Biochemist: How does a small helical binder cover an oily, aromatic patch ringed by charged side chains? That is the problem posed by the bacterial UPF0102 protein HND56_10485.

The target sequence is: MTARRTEKQRDKRGFWRKGYFAEEFCRFYLLLHGYRILAHRYKTRLGEIDLIARRGGQIAFIEVKARKTSQGGSEAVQEKSMRRIDNAAKIFLAAHPKHGNCDMRFDVMVVTSFLKRPDWYKNAWQSR

The starting 74-residue minibinder is: MRRRRRLSRRTRRRILRFIAKPLRPLLAVARRLASPSGSSSAEEREEASELLLFYSRLIAMAIEFLQEDREARQ

Predicted structure:
């Protein structure tokens, strides 16, 4: 019987650089801009949202992307992902009615380097 | 020249708590790097260095924002 080292430790190191750091960087950047973080990796049966943040009467449902470069202003979110985020946002608001009067916003934040601010695309799509 | 909104006291406290969060892991990393013994692998030292750089960047950004807020209050 051999103890098996999982490839998860190698993936964790890469994940540390791209996924985890990117979300933590965006969370901090939102705090600097006066947002309160309401949820991180909010999961529902119908979808998941990377960050949910509020400032005043605005609530933002945010998709975080880590990339080597920002590929123009059109940082497309796949249609399937839009629907999943939209569904999770509705569930979040139903579960937290104190935010029900907020103006909803769906944003994309793209992290290409921790030496510069994230590219922040506000209102990247609209929910129907 | 657009006036930036000044940070509330609550927001300043949140920023400061967020900066304080990495101090323990940064201290642990600094102690490992200061030790000449080979208790850490090269992989562990590289990961520690990446953590130090990342949190140092966050702290620098927070200081810049807090300095801008202090100047806006004068």

Structural biologist: Every structure and binding outcome here is computed, with no measured affinity behind it. The binder's first helix sets I15 against target L32 and F18 against target E24, R27, F28 and L31. Its second lays F54, L58, M61 and F65 along target F21, F25, F28 and L32. Each variant is made from the best design so far, the template.

Biochemist: What does R4F/E46D/L51F/R57P do?

Structural biologist: Computed binding goes down. In the template, binder E46 pairs with target R13, L51 lies against target W16 and F21, and R57 meets target L115. The variant has no reliable placement. Proline may disrupt the second helix, though its effect isn't isolated.

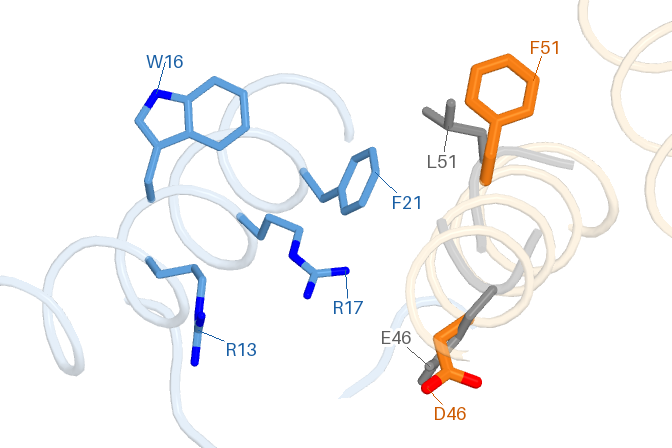
L51F and E46D, with old side chains gray, new ones orange, and target R13, W16, R17 and F21 blue. Dashes in these pictures mark polar contacts in a single prediction; the text goes by what most predictions agree on, which may be fewer bonds.

Biochemist: And E47D/F54I/R57K?

Structural biologist: It is expected to be a weaker binder, and its pose is uncertain. Two mutations preserve charge, so suspicion falls on F54I, which removes a ring nestled among target F21, E24, F25 and F114.

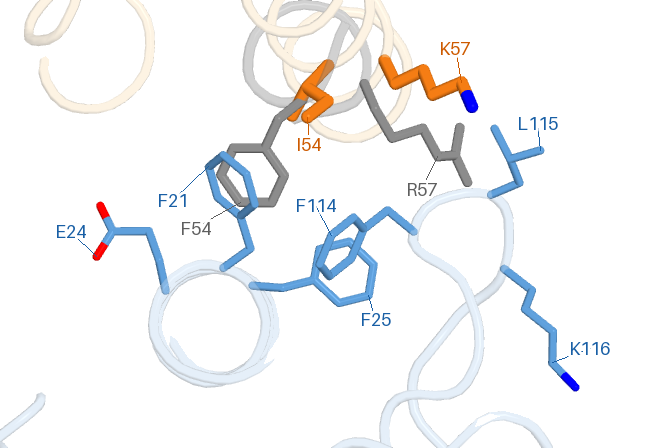
F54I and R57K, overlaid on the template's pose, near target F21, F25, F114 and L115.

Biochemist: What about R5L/F18D/L51K?

Structural biologist: Computed binding goes up, making this the template. Binder D18 keeps only the old ring's contact with target L31, K51 just grazes target F21, and loop residue L5 brushes target H33. Those sparse contacts hardly explain the gain. It may arise elsewhere, since binder E64 now forms a salt bridge with target R117, and binder F65 reaches target Y29 and R117.

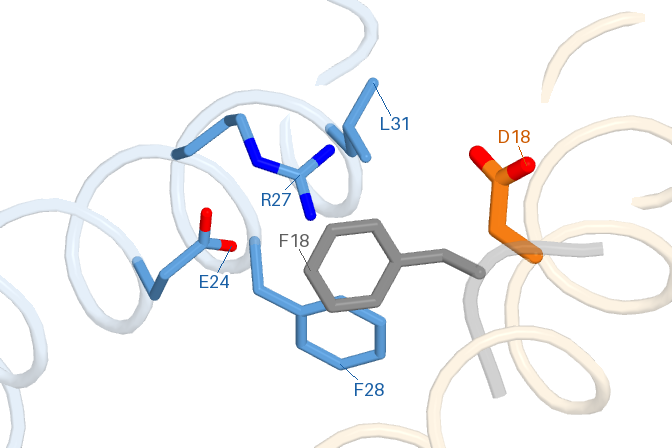
F18D beside target E24, R27, F28 and L31.

Biochemist: How does T11N/L58V/F65V fare?

Structural biologist: It is predicted to be very harmful, with no dependable pose. Binder L58 normally covers target F25 and F28, and binder F65 covers target Y29, L32, H33 and R117. Valines are probably too short, and they favor helices less.

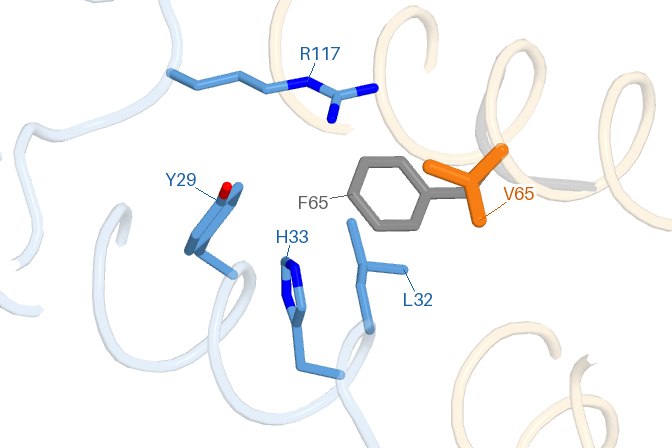
F65V, overlaid on the template's pose, near target Y29, L32, H33 and R117.

Biochemist: And I15F/F65M/E68I?

Structural biologist: Computed binding drops sharply. The mutations enlarge binder I15 beside target L32, remove the ring at binder position 65, and take away the acid that pairs with target R117. Any could matter, and the new contacts can't be trusted.

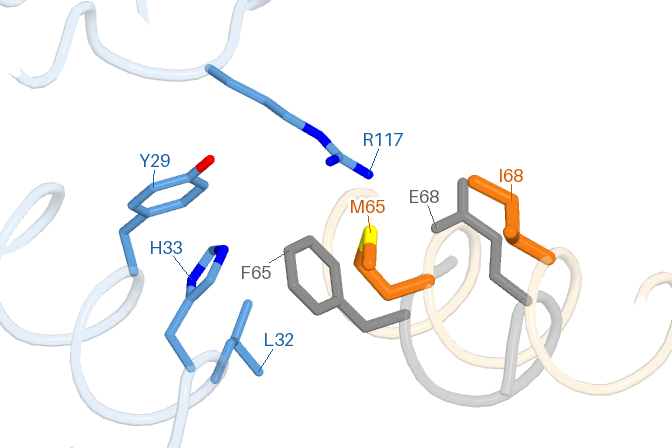
F65M and E68I, overlaid on the template's pose, near target L32, H33 and R117.

Biochemist: What happens with R14L/P22N/E47R/F65L?

Structural biologist: A much weaker binder is expected, with no settled pose. Leucine's side chain cannot replace binder R14's hydrogen bond to the backbone of target G34. E47R risks repelling target R17, and binder position 65 again loses its ring.

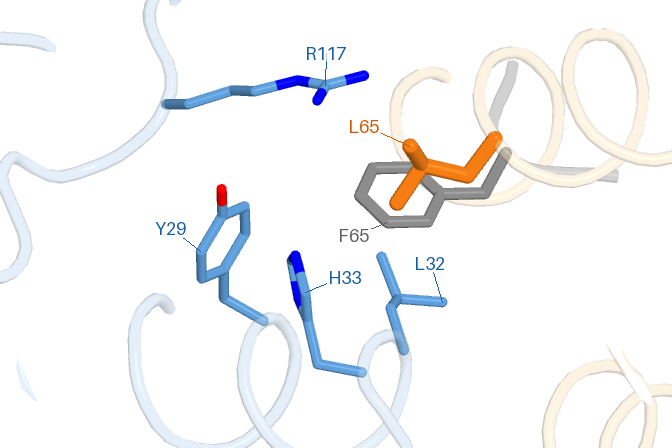
F65L, overlaid on the template's pose, near target Y29, L32, H33 and R117.

Biochemist: And R10M/D18E/E47L/E64Q?

Structural biologist: The combination is predicted to be harmful. Binder E18 gains a salt bridge to target R27, and binder L47 rests on target R17. However, E64Q gives up the bridge to target R117, and binder M61 and A62 leave target F28. Those losses may outweigh the gains.

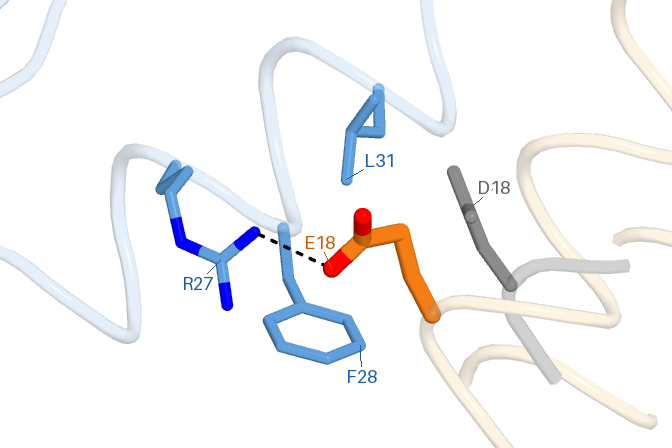
D18E beside target R27, F28 and L31.

Biochemist: What about L5M/P22A/E50F/L58Y?

Structural biologist: Computed binding goes down steeply, and no clear pose emerges. E50F removes a salt bridge to target R17, while L58Y may crowd target F25 and F28 with a larger, polar-tipped ring. Their effects can't be separated here.

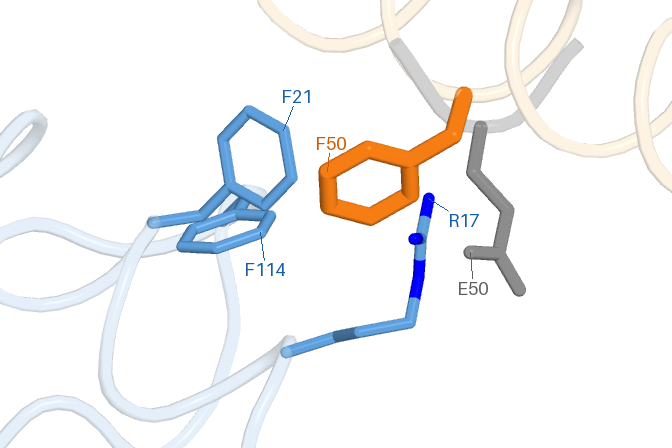
E50F near target R17, F21 and F114.

Biochemist: What does P22Y do?

Structural biologist: It is expected to be a much stronger binder and becomes the template. The proline has no lasting target contact, whereas tyrosine hydrogen-bonds to target E24 and R27 and lies against target E24 and F28. The pose shifts: binder D18 pairs with target R27 and binder I15 reaches target F28 and L31, though binder E50 loses its bridge to target R17. This mutation alone earns the credit. A ring with a hydroxyl plausibly suits the border between oily and charged surface, and losing proline may steady the first helix.

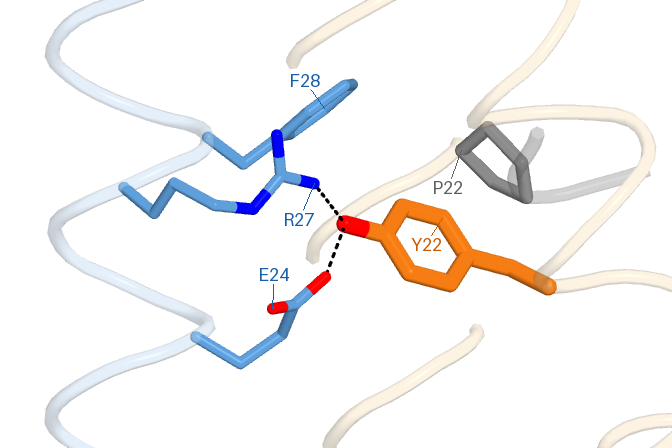
P22Y beside target E24, R27 and F28.

Biochemist: And R2E/R6I/E50F/F65Y?

Structural biologist: These are predicted to be helpful, and all carry forward. Neither loop mutation makes a steady contact. Binder F50 now lies against target F21 and F114, and this time the glutamate has no salt bridge to surrender. Binder Y65 stays on target L32 and H33, adding a hydrogen bond to that histidine. Either ring could be responsible.

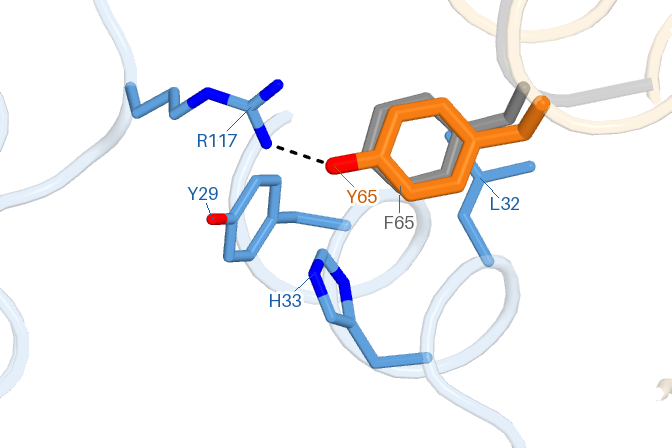
F65Y beside target Y29, L32, H33 and R117.

Biochemist: How about R14F/D18W/F54M?

Structural biologist: Computed binding falls a long way, leaving the placement uncertain. D18W replaces target R27's salt-bridge partner with a bulky ring, and F54M removes the aromatic partner of target F21 and F114. Both look costly.

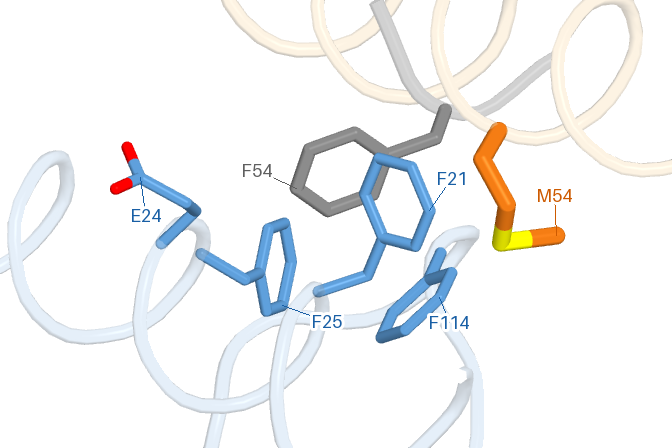
F54M near target F21, E24, F25 and F114.

Biochemist: And R3L/D18E/Y22W/E43V?

Structural biologist: This one is expected to be a weaker binder. Binder E18 keeps the bridge to target R27, and binder positions 3 and 43 have no steady contact. Binder W22 still meets target F28 but loses the hydrogen bonds to target E24 and R27, suggesting that tyrosine's hydroxyl matters.

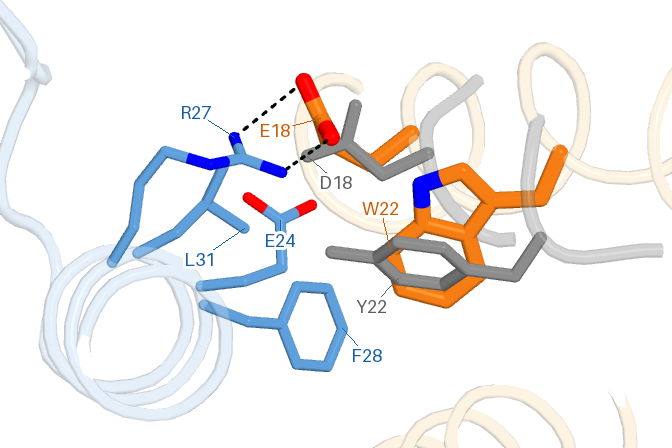
D18E and Y22W beside target E24, R27, F28 and L31.

Biochemist: What comes of R3E/E46D/Y55V?

Structural biologist: It is predicted to be very harmful. Binder E46 pairs with target R10 in this template, and the shorter aspartate doesn't. Y55V loses a glancing touch on target F21. These modest changes don't fully explain so large a drop.

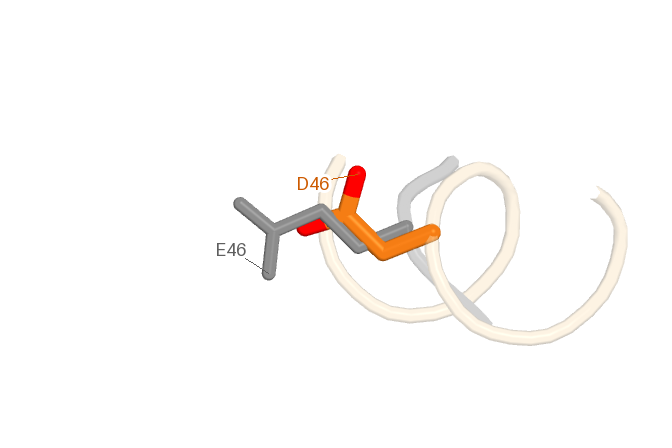
E46D, with the template overlaid on the new pose and no target residue close enough to draw.

Biochemist: And F54E/Y55V/L58E/A62L?

Structural biologist: Computed binding plunges, with no credible pose. Glutamates replace the hydrophobic residues covering target F21, F25, F28 and F114, where burying charge is probably expensive. A62L may also crowd target F28.

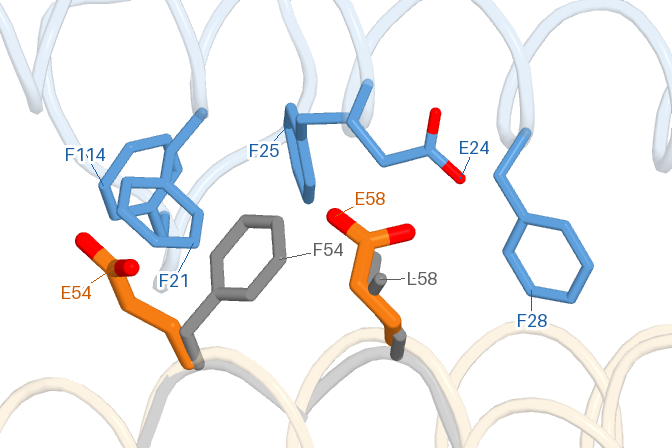
F54E and L58E, overlaid on the template's pose, near target F21, F25, F28 and F114.

Biochemist: What about K21A/Y22L/E46N/Y55L?

Structural biologist: It is expected to be a far weaker binder. K21A removes a positive charge near target R27, but binder L22 keeps only the contact with target F28, without hydrogen bonds. E46N loses the bridge to target R10. The pose also shifts, and binder I15 leaves target F28 and L31.

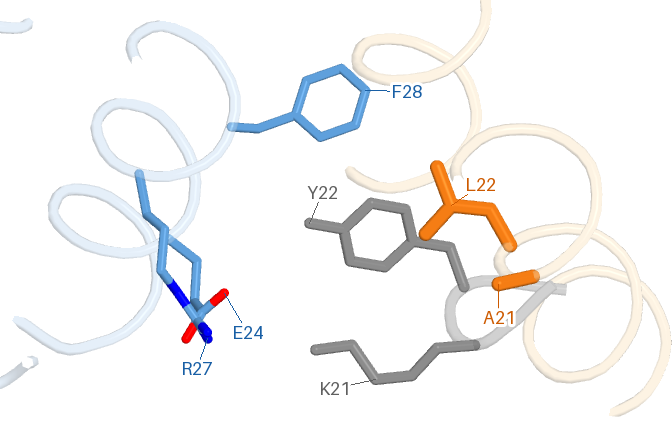
Y22L and K21A near target E24, R27 and F28.

Biochemist: And D18E/K21F/L58F?

Structural biologist: Computed binding goes down greatly. Binder E18 still pairs with target R27, binder F21 finds no partner, and binder F58 touches target E24 as well as F25 and F28. Binder I15 loses target F28. The larger ring may fit poorly, but the contacts offer no clear explanation.

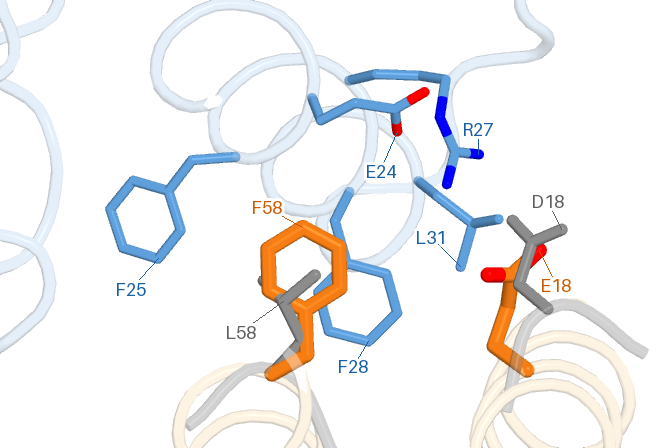
D18E and L58F beside target E24, F25, R27, F28 and L31.

Biochemist: What does T11I/R14Y/P25K do?

Structural biologist: The set is predicted to be helpful and is kept. Where threonine only skims the surface, binder I11 settles against target L31, G34 and R36. R14Y preserves contact with target L31 while removing a positive charge near target R36. Binder K25 has no steady contact. Closer packing and less repulsion may both contribute.

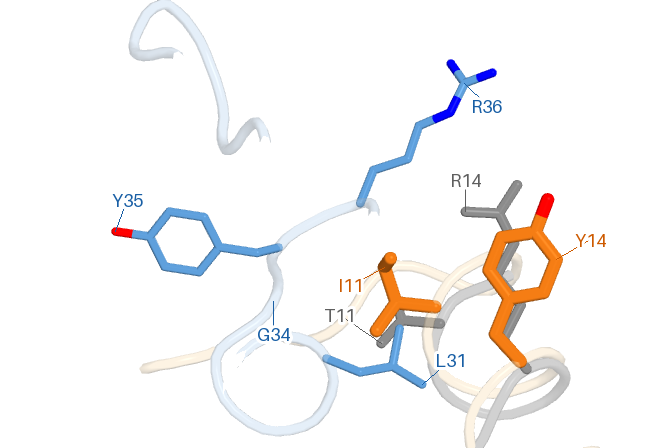
T11I and R14Y beside target L31, G34, Y35 and R36.

Biochemist: Which design comes out best overall?

Structural biologist: The one combining R5L/F18D/L51K, P22Y, R2E/R6I/E50F/F65Y and T11I/R14Y/P25K. It is expected to be a much stronger binder than the start, and its interface is modelled with confidence.

Its sequence is: MERRLILSRRIRRYILRDIAKYLRKLLAVARRLASPSGSSSAEEREEASFKLLFYSRLIAMAIEYLQEDREARQ

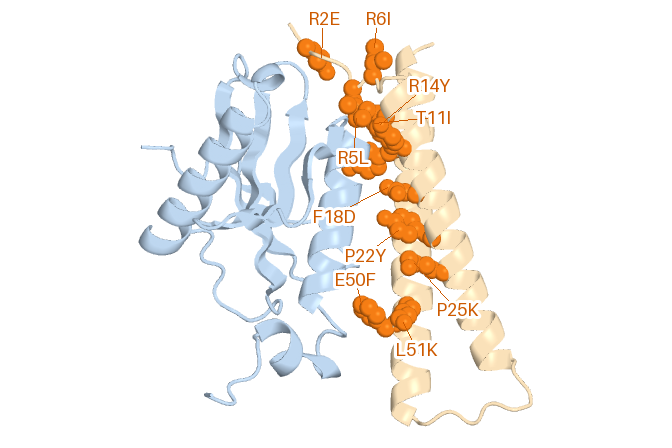
The final complex, with the target pale blue, the binder pale orange and side chains that differ from the start as orange spheres.

Biochemist: So what does this target want from a binder?

Structural biologist: The predictions favor a hydrophobic core with well-placed polar groups at its edge. The clearest case is binder Y22, covering target F28 while hydrogen-bonding to target E24 and R27. The other preferences are inferred from grouped mutations. On the first helix, they are isoleucines at 11 and 15 around target L31, an uncharged residue at 14, and aspartate at 18 facing target R27. On the second, they are phenylalanines at 50 and 54 against target F21 and F114, leucine at 58 against target F25 and F28, and an aromatic ring at 65 by target L32 and H33.

The predictions disfavor variants that remove the binder's rings at 54 or 65, resize or charge L58, replace Y22 or E46, or put proline in the second helix.